# Design review: a nanobody against a DUF3224 protein

The site on this DUF3224 domain-containing protein from Actinomycetes poses a mixed chemical problem. Its strands present aliphatic and aromatic side chains beside an arginine, while the adjoining loops carry a tryptophan and several aspartates. A binder has to cover the nonpolar surface while leaving the charged groups either solvated or paired.

Target sequence: MTAKGPFDTADWTSQPPFDDRDGISLGQVTLRKTFHGDLTATSVVTMLVATTEVTDSRSYVALERVEGTLDGRSGSFVVQHNAVSDRGEQSLRVTVVPDSGTGELRGLRGEMDILIAPDGSHSYTFDYELLVP

Starting nanobody (VHH) sequence: EVQLVESGGGLVQAGGSLRLSCAASGFTNDIDYAGWYRQAPGKQRVVVASITPFGFKAYANSVKGRFTISRDNAKNTVYLQMNSLKPEDTAVYYCARKDLLNEKSPDSWGQGTQVTVSS

Backbone model:
């Protein structure tokens, strides 16, 4: 099953780095998302970010609790992010934490992709399944 | 208040290169979106390249491998290096920046710089 639509971000908050030595900075950032379309939901993202002195070498991991409706099913779930840029070679994986689904989303598994539309807006595609108990 | 000034546009022959600059005032953080957009005559303005928070870069397919977006934080300036230019790259190029830690601020746009690529 595939869900898609646009999303917005808001309430970006950055804390001072909790480790900042030898040109390596480790910090925490939070933000909110509002999803529209097949996933009609809100979320809070908490990121741990590592930045370096090397151009385009950086990484973050995140946990994001999403709450709302997915194709008409109500509940919540958690996705984990793993994002890496290695001197500009980039990867991002956003996957459902197994068995984090609640309510009508129990047994949810899936992977989300982030796309940038020509107008600069963000959208998602979410390929998912619901495993039986 | 953020003000953006683009420069570096001009007339160039196909296969040539240009470097666009976008100098900003008022930004004091690294939690922002910055991007280059272009608008050809009679067309909608479209994204060409962007830097997301923490420096992740994205490119339109039509420019991937030819254009490079970069940032110099000391000069508060975002660049677009355009190589292997083609006539279809002819457009007014705009930079845009959004301070994500100040949600009340509208997106900031420059006034644009013309790029013309002759065959």
């Amino acid at each position: 099953m595939t869900a898609k639509g646009p999303f917005d971000t808001a309430d970006w908050t950055s804390q001072p780095p909790f480790d900042d030595r030898d040109g390596i900075s480790l910090g925490q950032v939070t933000l909110r998302k509002t999803f529209h379309g097949d996933l009609t939901a809100t979320s809070v993202v908490t990121m741990l970010v590592a930045t370096t002195e090397v151009t385009d070498s950086r990484s973050y991991v995140a946990l994001e609790r999403v709450e709302g409706t997915l194709d008409g099913r109500s509940g919540s779930f958690v996705v984990q992010h793993n994002a890496v840029s290695d001197r500009g070679e980039q990867s991002l994986r956003v996957t459902v934490v197994p068995d984090s689904g609640t309510g009508e989303l129990r047994g949810l598994r899936g992977e989300m992709d982030i796309l940038i539309a020509p107008d600069g807006s963000h959208s998602y595609t979410f390929d998912y399944e619901l495993l039986v108990p | 208040e953020v003000q953006l000034v683009e420069s570096g546009g001009g007339l160039v022959q196909a296969g040539g290169s240009l470097r666009l600059s976008c100098a900003a005032s008022g930004f004091t953080n690294d939690i922002d979106y910055a991007g280059w957009y272009r608008q050809a005559p009679g067309k909608q303005r479209v994204v060409v390249a962007s830097i997301t928070p923490f420096g992740f870069k994205a490119y339109a397919n039509s420019v991937k491998g030819r254009f490079t977006i970069s940032r110099d934080n000391a000069k508060n300036t975002v660049y677009l290096q355009m190589n292997s230019l083609k006539p279809e790259d002819t457009a007014v190029y705009y930079c845009a920046r959004k301070d994500l830690l100040n949600e009340k601020s509208p997106d900031s746009w420059g006034q644009g710089t013309q790029v013309t690529v002759s065959s």

All structures and binding outcomes here are computed, not measured. Numbering is sequential along each chain and follows no antibody scheme. Every replacement is in the binder, and each step is compared with the baseline, the best design up to that point.

In the starting model, binder Ile31, Pro53, Leu100 and Leu101 gather around target Trp12. Binder Phe54 rests against target Val29 and Val49, while framework residues meet target Ile116, Pro118 and Gly120.

## Step 1: Gly55→Ser

Following Gly55→Ser, the binder is predicted to bind the target more weakly. Gly55, in CDR2, only grazes target Arg58 and Gln90, and the serine variant cannot be placed reliably. A side chain may restrict the loop or crowd its neighbours in this setting, but the contacts do not settle the cause. The starting design remains the baseline.

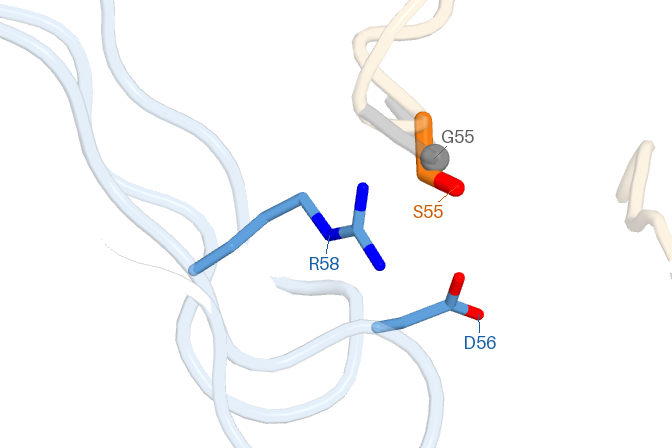
Gly55→Ser near target Asp56 and Arg58, with the old side chain in gray, the new one in orange and target residues in blue. The close-ups each come from a single predicted structure, whose polar contacts are dashed; a bond that most other predictions lack is treated as absent in the text.

## Step 2: Phe54→Tyr, Phe56→Gly, Leu100→Pro, Glu103→Ala

For the variant with Phe54→Tyr, Phe56→Gly, Leu100→Pro and Glu103→Ala, the computed result is a loss of binding relative to the baseline. No dependable pose emerges. In CDR2, tyrosine adds a hydroxyl to a ring facing target Val29 and Val49, and glycine removes a ring near target Tyr60 and Gln90. In CDR3, proline constrains the backbone beside target Trp12, and alanine cannot keep the glutamate's hydrogen bond to the backbone of target Asp11. Any of these could contribute, and none is kept.

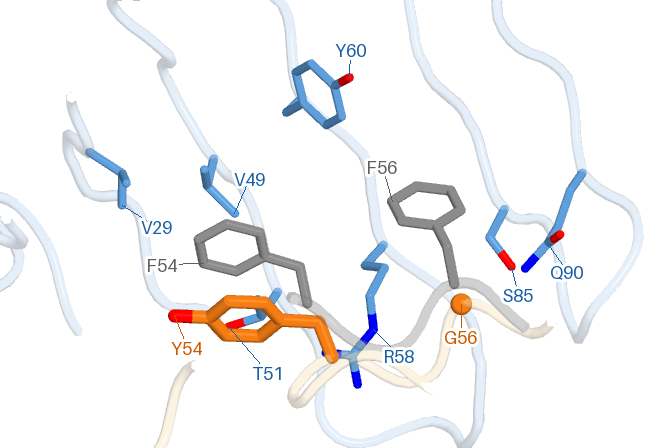
Phe54→Tyr and Phe56→Gly, overlaid on the baseline pose near target Val29, Val49, Tyr60 and Gln90.

## Step 3: Tyr33→Arg, Gly55→Trp, Leu101→Met, Glu103→Met

This step tries Tyr33→Arg, Gly55→Trp, Leu101→Met and Glu103→Met; modelled binding holds about steady. In the baseline, binder Tyr33 lies against target His122, Leu101 against target Trp12 and Thr13, and Glu103 against target Ala10. Methionine might preserve some CDR3 packing while removing a negative charge near target Asp11. The variant's placement is uncertain, however, so tolerance cannot be told from offsetting effects. The baseline stands.

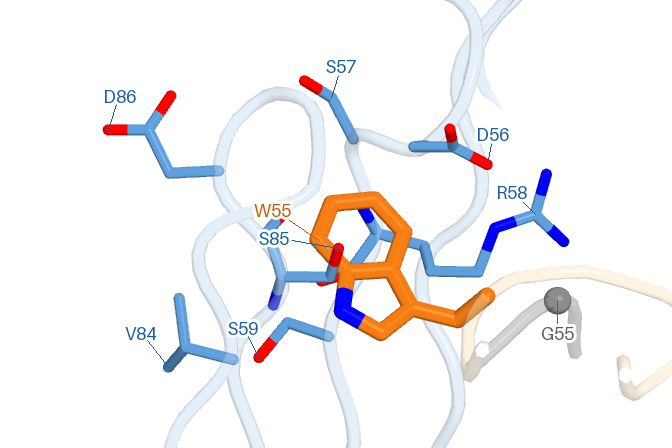
Gly55→Trp, overlaid on the baseline pose near target Asp56, Arg58 and Ser85.

## Step 4: Ile31→Leu, Phe54→His, Leu100→Phe, Glu103→Asp

Together, Ile31→Leu, Phe54→His, Leu100→Phe and Glu103→Asp weaken predicted binding. Binder positions 31 and 100 both touch target Trp12, and their replacements stay nonpolar but change shape. Histidine brings polarity to the target's valines, while aspartate keeps the charge near target Asp11 with less reach toward its backbone. Poorer fit is plausible, though there is no trustworthy pose to show it. The set is dropped.

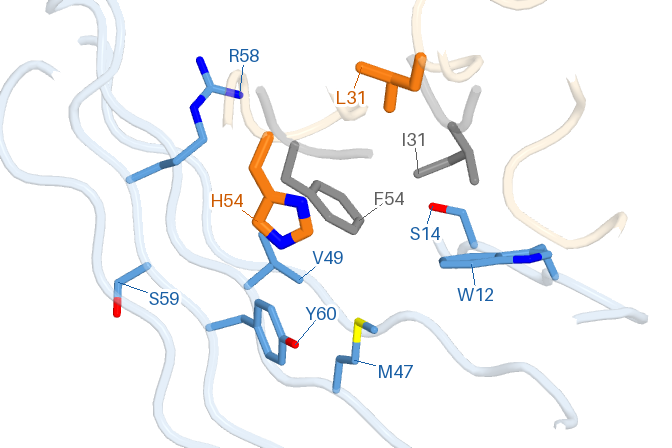
Phe54→His and Ile31→Leu, overlaid on the baseline pose near target Trp12, Met47, Val49 and Tyr60.

## Step 5: Pro53→Ile, Lys57→His, Leu100→Ala, Glu103→Arg

The combination of Pro53→Ile, Lys57→His, Leu100→Ala and Glu103→Arg is flagged in prediction as probably looser than the baseline. Binder Pro53 and Leu100 originally flank target Trp12, and binder Lys57 brushes target Gln90. Arginine might be expected to suit target Asp11, but losing proline's rigidity and most of the leucine side chain could outweigh any such benefit. The new geometry is unresolved, and nothing carries forward.

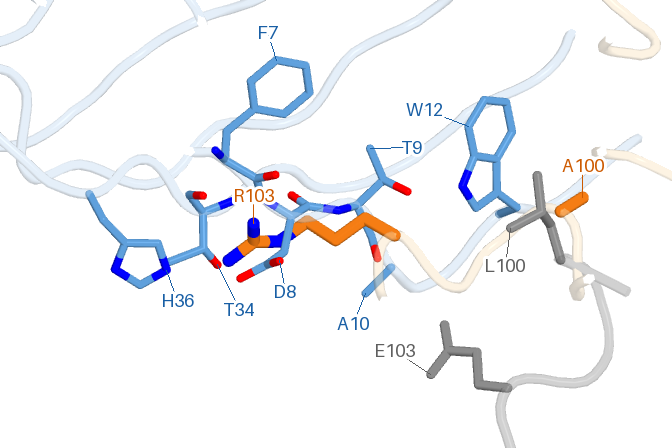
Glu103→Arg and Leu100→Ala, overlaid on the baseline pose near target Asp8, Ala10 and Trp12.

## Step 6: Phe56→Leu

With Phe56→Leu, the modelled binder appears to hold the target less tightly. This CDR2 phenylalanine makes only light contact with target Tyr60 and Gln90, and the leucine variant has no well-defined pose. Since both residues are hydrophobic, the loss suggests that the ring's size or flatness matters. Phe56 stays.

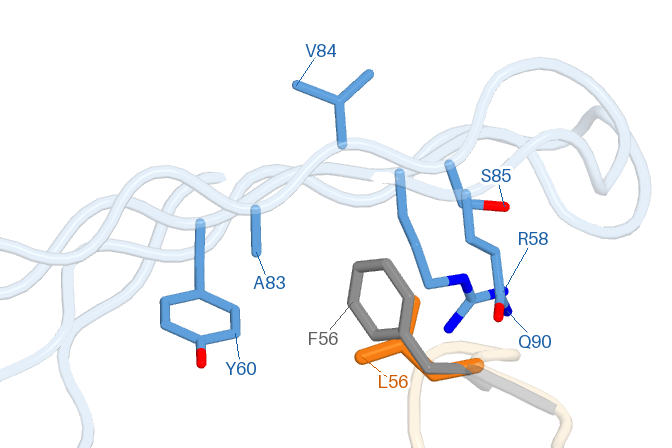
Phe56→Leu, overlaid on the baseline pose near target Tyr60, Ala83 and Gln90.

## Step 7: Asn102→Asp

Following Asn102→Asp, the binder is predicted to bind more strongly. Neither residue at this CDR3 position keeps a stable contact with the target, but the pose shifts. Binder Asp30 gains a salt bridge with target Arg58, binder Val47 meets target Asp119, and binder Ser50 hydrogen-bonds to the backbone of target Pro118.

The benefit therefore seems indirect, perhaps arising because the added charge alters the loop's preferred shape or the binder's orientation. Asp102 joins the baseline.

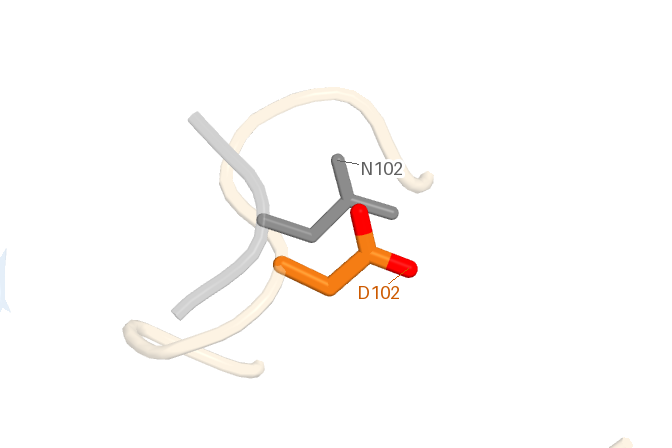
Asn102→Asp, with no target residue close enough to be drawn.

## Step 8: Lys57→Thr

For Lys57→Thr, the computed result is rough parity with the baseline. In the shifted pose, binder Lys57 forms a salt bridge with target Asp56. Threonine trades it for backbone and side-chain hydrogen bonds to target Gln90. Nearby, binder Phe56 gains contact with target Ser91, while binder Phe54 loses target Val29. These exchanges appear to balance, and Lys57 is retained.

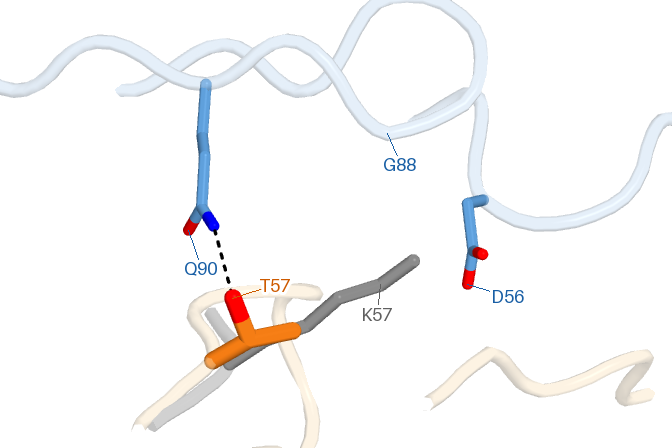
Lys57→Thr beside target Asp56, Gly88 and Gln90.

## Step 9: Lys57→Asn

This step tries Lys57→Asn; modelled binding drops sharply. A neutral amide cannot form the salt bridge to target Asp56, but threonine also gives up that bridge, at no evident cost. Asparagine may fail to make the compensating bonds to target Gln90, although its pose is too uncertain to confirm this. The baseline is unchanged.

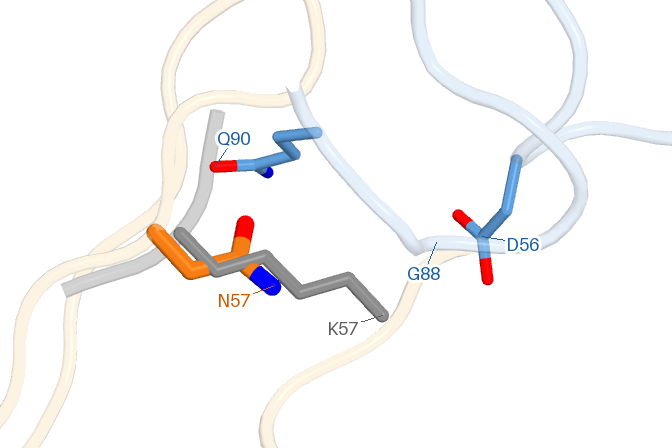
Lys57→Asn beside target Asp56, Gly88 and Gln90.

## Step 10: Leu100→His

Leu100→His greatly weakens predicted binding. The CDR3 leucine lies against target Trp12, and the histidine variant cannot be positioned with confidence. A flat, polar imidazole is probably a poor substitute for an aliphatic side chain here. The earlier losses involving proline, phenylalanine and alanine fit a preference for leucine, though each came with other replacements. Leu100 stays.

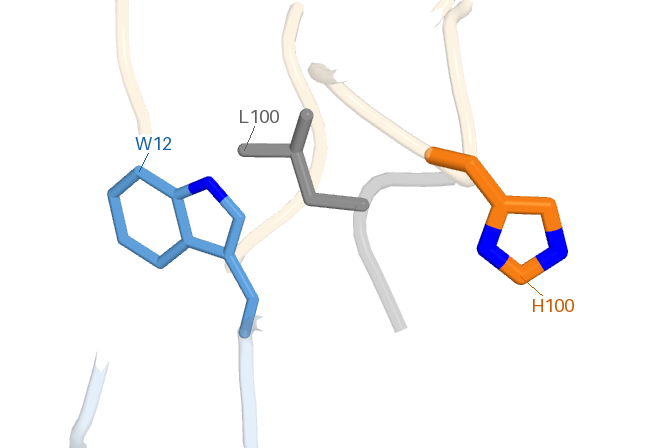
Leu100→His, overlaid on the baseline pose beside target Trp12.

## Step 11: Tyr33→Trp, Thr52→Asp, Gly55→Ser, Asp107→Leu

The combination of Tyr33→Trp, Thr52→Asp, Gly55→Ser and Asp107→Leu is flagged in prediction as probably far tighter than the baseline. In CDR1, tryptophan gives up tyrosine's hydrogen bonds to the backbone of target Ala117 and Gly120, but extends the packing from Gly120 to Asp119. A broad ring plausibly suits a loop where glycine leaves the backbone accessible.

In CDR2, Ser55 exchanges glycine's backbone hydrogen bond to target Gln90 for a hydrogen bond to target Asp56, and nestles against that residue and target Arg58. Binder Asp52 touches target Ile116 less than threonine does, and binder position 107 has no persistent contact before or after. Binder Phe56 gains target Ser91, and binder Phe54 loses target Val29.

All four replacements enter the baseline, and this step alone cannot divide the credit among them.

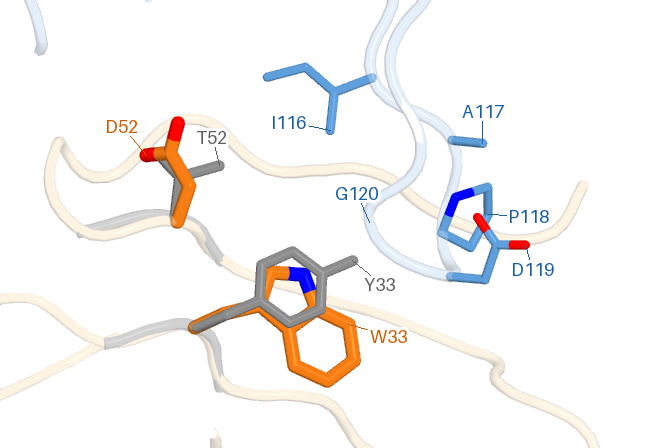
Tyr33→Trp and Thr52→Asp beside the target segment from Ile116 to Gly120.

## Step 12: Ser50→Met, Pro53→Glu, Lys57→Thr, Leu101→His

With Ser50→Met, Pro53→Glu, Lys57→Thr and Leu101→His, the modelled binder appears to bind far less tightly. Methionine lacks the hydroxyl that lets serine bond to the backbone of target Pro118. Glutamate and histidine put polar groups where nonpolar residues meet target Trp12, and threonine removes the salt bridge to target Asp56. Its tolerance in step 8 points suspicion at the other three, but no reliable structure separates them. None is adopted.

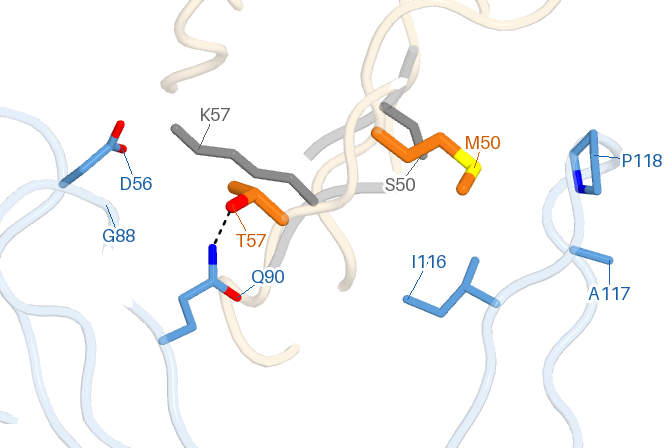
Ser50→Met and Lys57→Thr near target Asp56, Gln90 and Pro118.

## Step 13: Trp33→Gln

Following Trp33→Gln, the binder is predicted to bind more weakly. Tryptophan covers target Asp119 and Gly120, whereas glutamine only skims Gly120. This single replacement suggests that broad ring contact is useful here, and that a flexible amide does not make up for it. Trp33 stays.

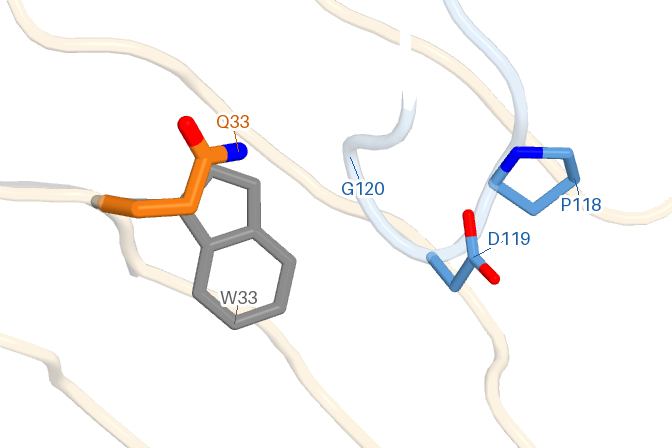
Trp33→Gln beside target Pro118, Asp119 and Gly120.

## Step 14: Ile31→Leu, Trp33→Phe, Ser55→Gln, Leu101→Tyr

For the variant with Ile31→Leu, Trp33→Phe, Ser55→Gln and Leu101→Tyr, the computed result is a large loss of binding. Leucine and tyrosine reshape the surface facing target Trp12, phenylalanine offers a smaller ring to target Asp119 and Gly120, and glutamine may be too long to reproduce serine's bond to target Asp56. Without a settled pose, these explanations remain inferences. The baseline stands.

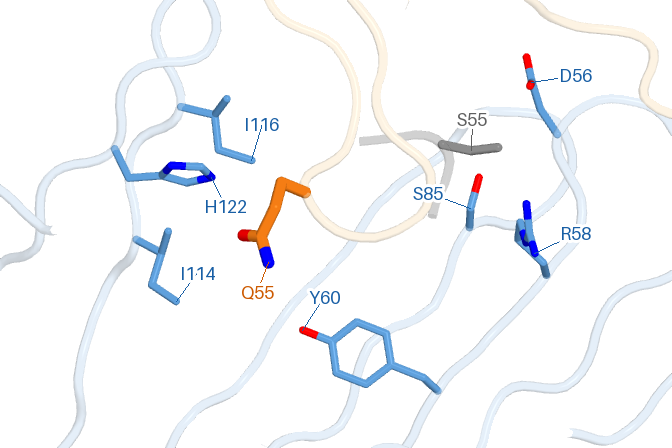
Ser55→Gln, overlaid on the baseline pose near target Asp56, Arg58 and Tyr60.

## Step 15: Phe56→Gln

This step tries Phe56→Gln; modelled binding falls steeply. In the current baseline, the binder's ring sits against target Ala83, Gln90, Ser91 and Leu92. The glutamine variant yields no convincing placement, and its amide probably matches this partly nonpolar patch poorly. Together with the leucine result in step 6, this argues for an aromatic ring. Phe56 is retained.

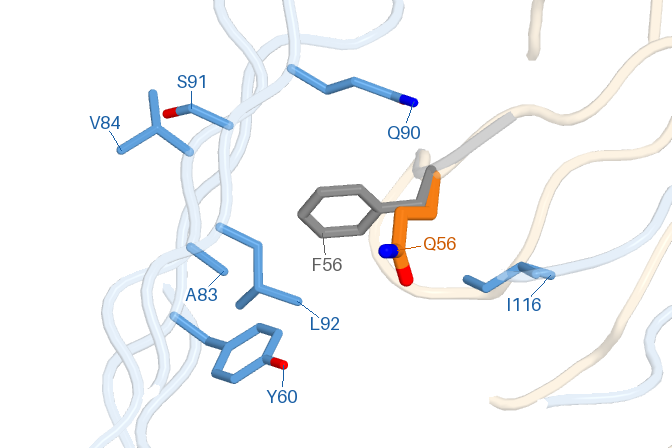
Phe56→Gln near target Ala83, Gln90, Ser91 and Leu92.

## Step 16: Ser55→Gly

Ser55→Gly weakens predicted binding. Glycine recovers its backbone hydrogen bond to target Gln90 but gives up serine's contacts with target Asp56 and Arg58, and binder Phe56 loses target Ser91. The reversal isolates a contribution from Ser55, which is kept.

The same serine is unfavorable in step 1. Its value evidently depends on context, perhaps on the shifted pose or on the replacements that accompany it.

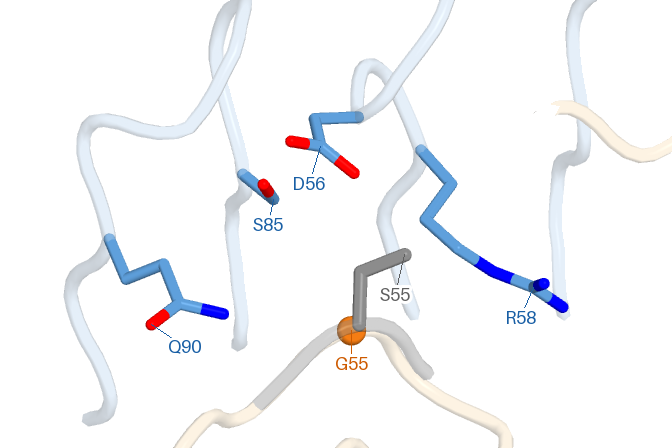
Ser55→Gly near target Asp56, Arg58, Ser85 and Gln90.

## Step 17: Ile51→Tyr, Asp52→Phe, Phe54→Leu, Ser55→Trp

The combination of Ile51→Tyr, Asp52→Phe, Phe54→Leu and Ser55→Trp is flagged in prediction as probably far looser than the baseline. CDR2 does make new contacts: Tyr51 hydrogen-bonds to target Asp56, Phe52 meets target Ile116 and His122, and Phe56 also reaches target Ile116. Binder Trp55 lies against target Val49, Thr51 and Arg58, with a backbone bond to target Gln90.

Against this, serine's bond to target Asp56 disappears, and binder Leu54 no longer reaches target Val49. Binder Trp33 loses target Asp119 and Gly120, and binder Pro53 loses its backbone bond to target Arg58. The added bulk seems to displace interactions worth more than those it creates. The set is dropped.

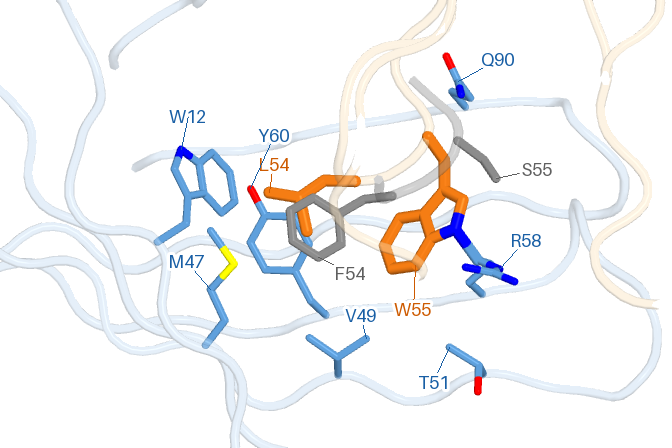
Ser55→Trp and Phe54→Leu near target Trp12, Met47, Val49, Arg58 and Tyr60.

## The resulting design and what the target favors

The best design is the baseline from step 11, carrying Tyr33→Trp, Thr52→Asp, Gly55→Ser, Asn102→Asp and Asp107→Leu. It is predicted to bind far more strongly than the start, and its interface is modelled with confidence.

Final sequence: EVQLVESGGGLVQAGGSLRLSCAASGFTNDIDWAGWYRQAPGKQRVVVASIDPFSFKAYANSVKGRFTISRDNAKNTVYLQMNSLKPEDTAVYYCARKDLLDEKSPLSWGQGTQVTVSS

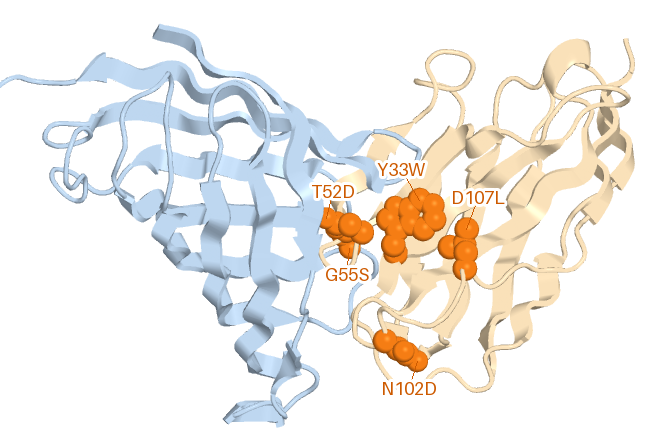
The whole final complex, with the target in pale blue, the binder in pale orange and side chains that differ from the start as orange spheres.

The predictions favor a nonpolar surround for target Trp12, formed by binder Ile31, Pro53, Phe54, Leu100 and Leu101, with the most direct evidence for Leu100. They also favor aromatic rings on the binder: Phe56 against target Ala83 and Gln90 to Leu92, and Trp33 over target Asp119 and Gly120. Binder Phe54 additionally covers target Met47, Val49 and Tyr60, though it is never varied alone.

Among polar contacts, the favored design pairs binder Asp30 with target Arg58, binder Ser50 with the backbone of target Pro118, and binder Ser55 and Lys57 with target Asp56. Threonine can stand in at binder position 57, at least in the setting of step 8, whereas asparagine cannot. Binder Asp102 is worth keeping despite having no steady contact, while the separate value of Asp52 and Leu107 is unknown.

The predictions argue against polar replacements in the binder's nonpolar contacts, against removing the rings at positions 33 and 56, and against loading CDR2 with several bulky residues at once.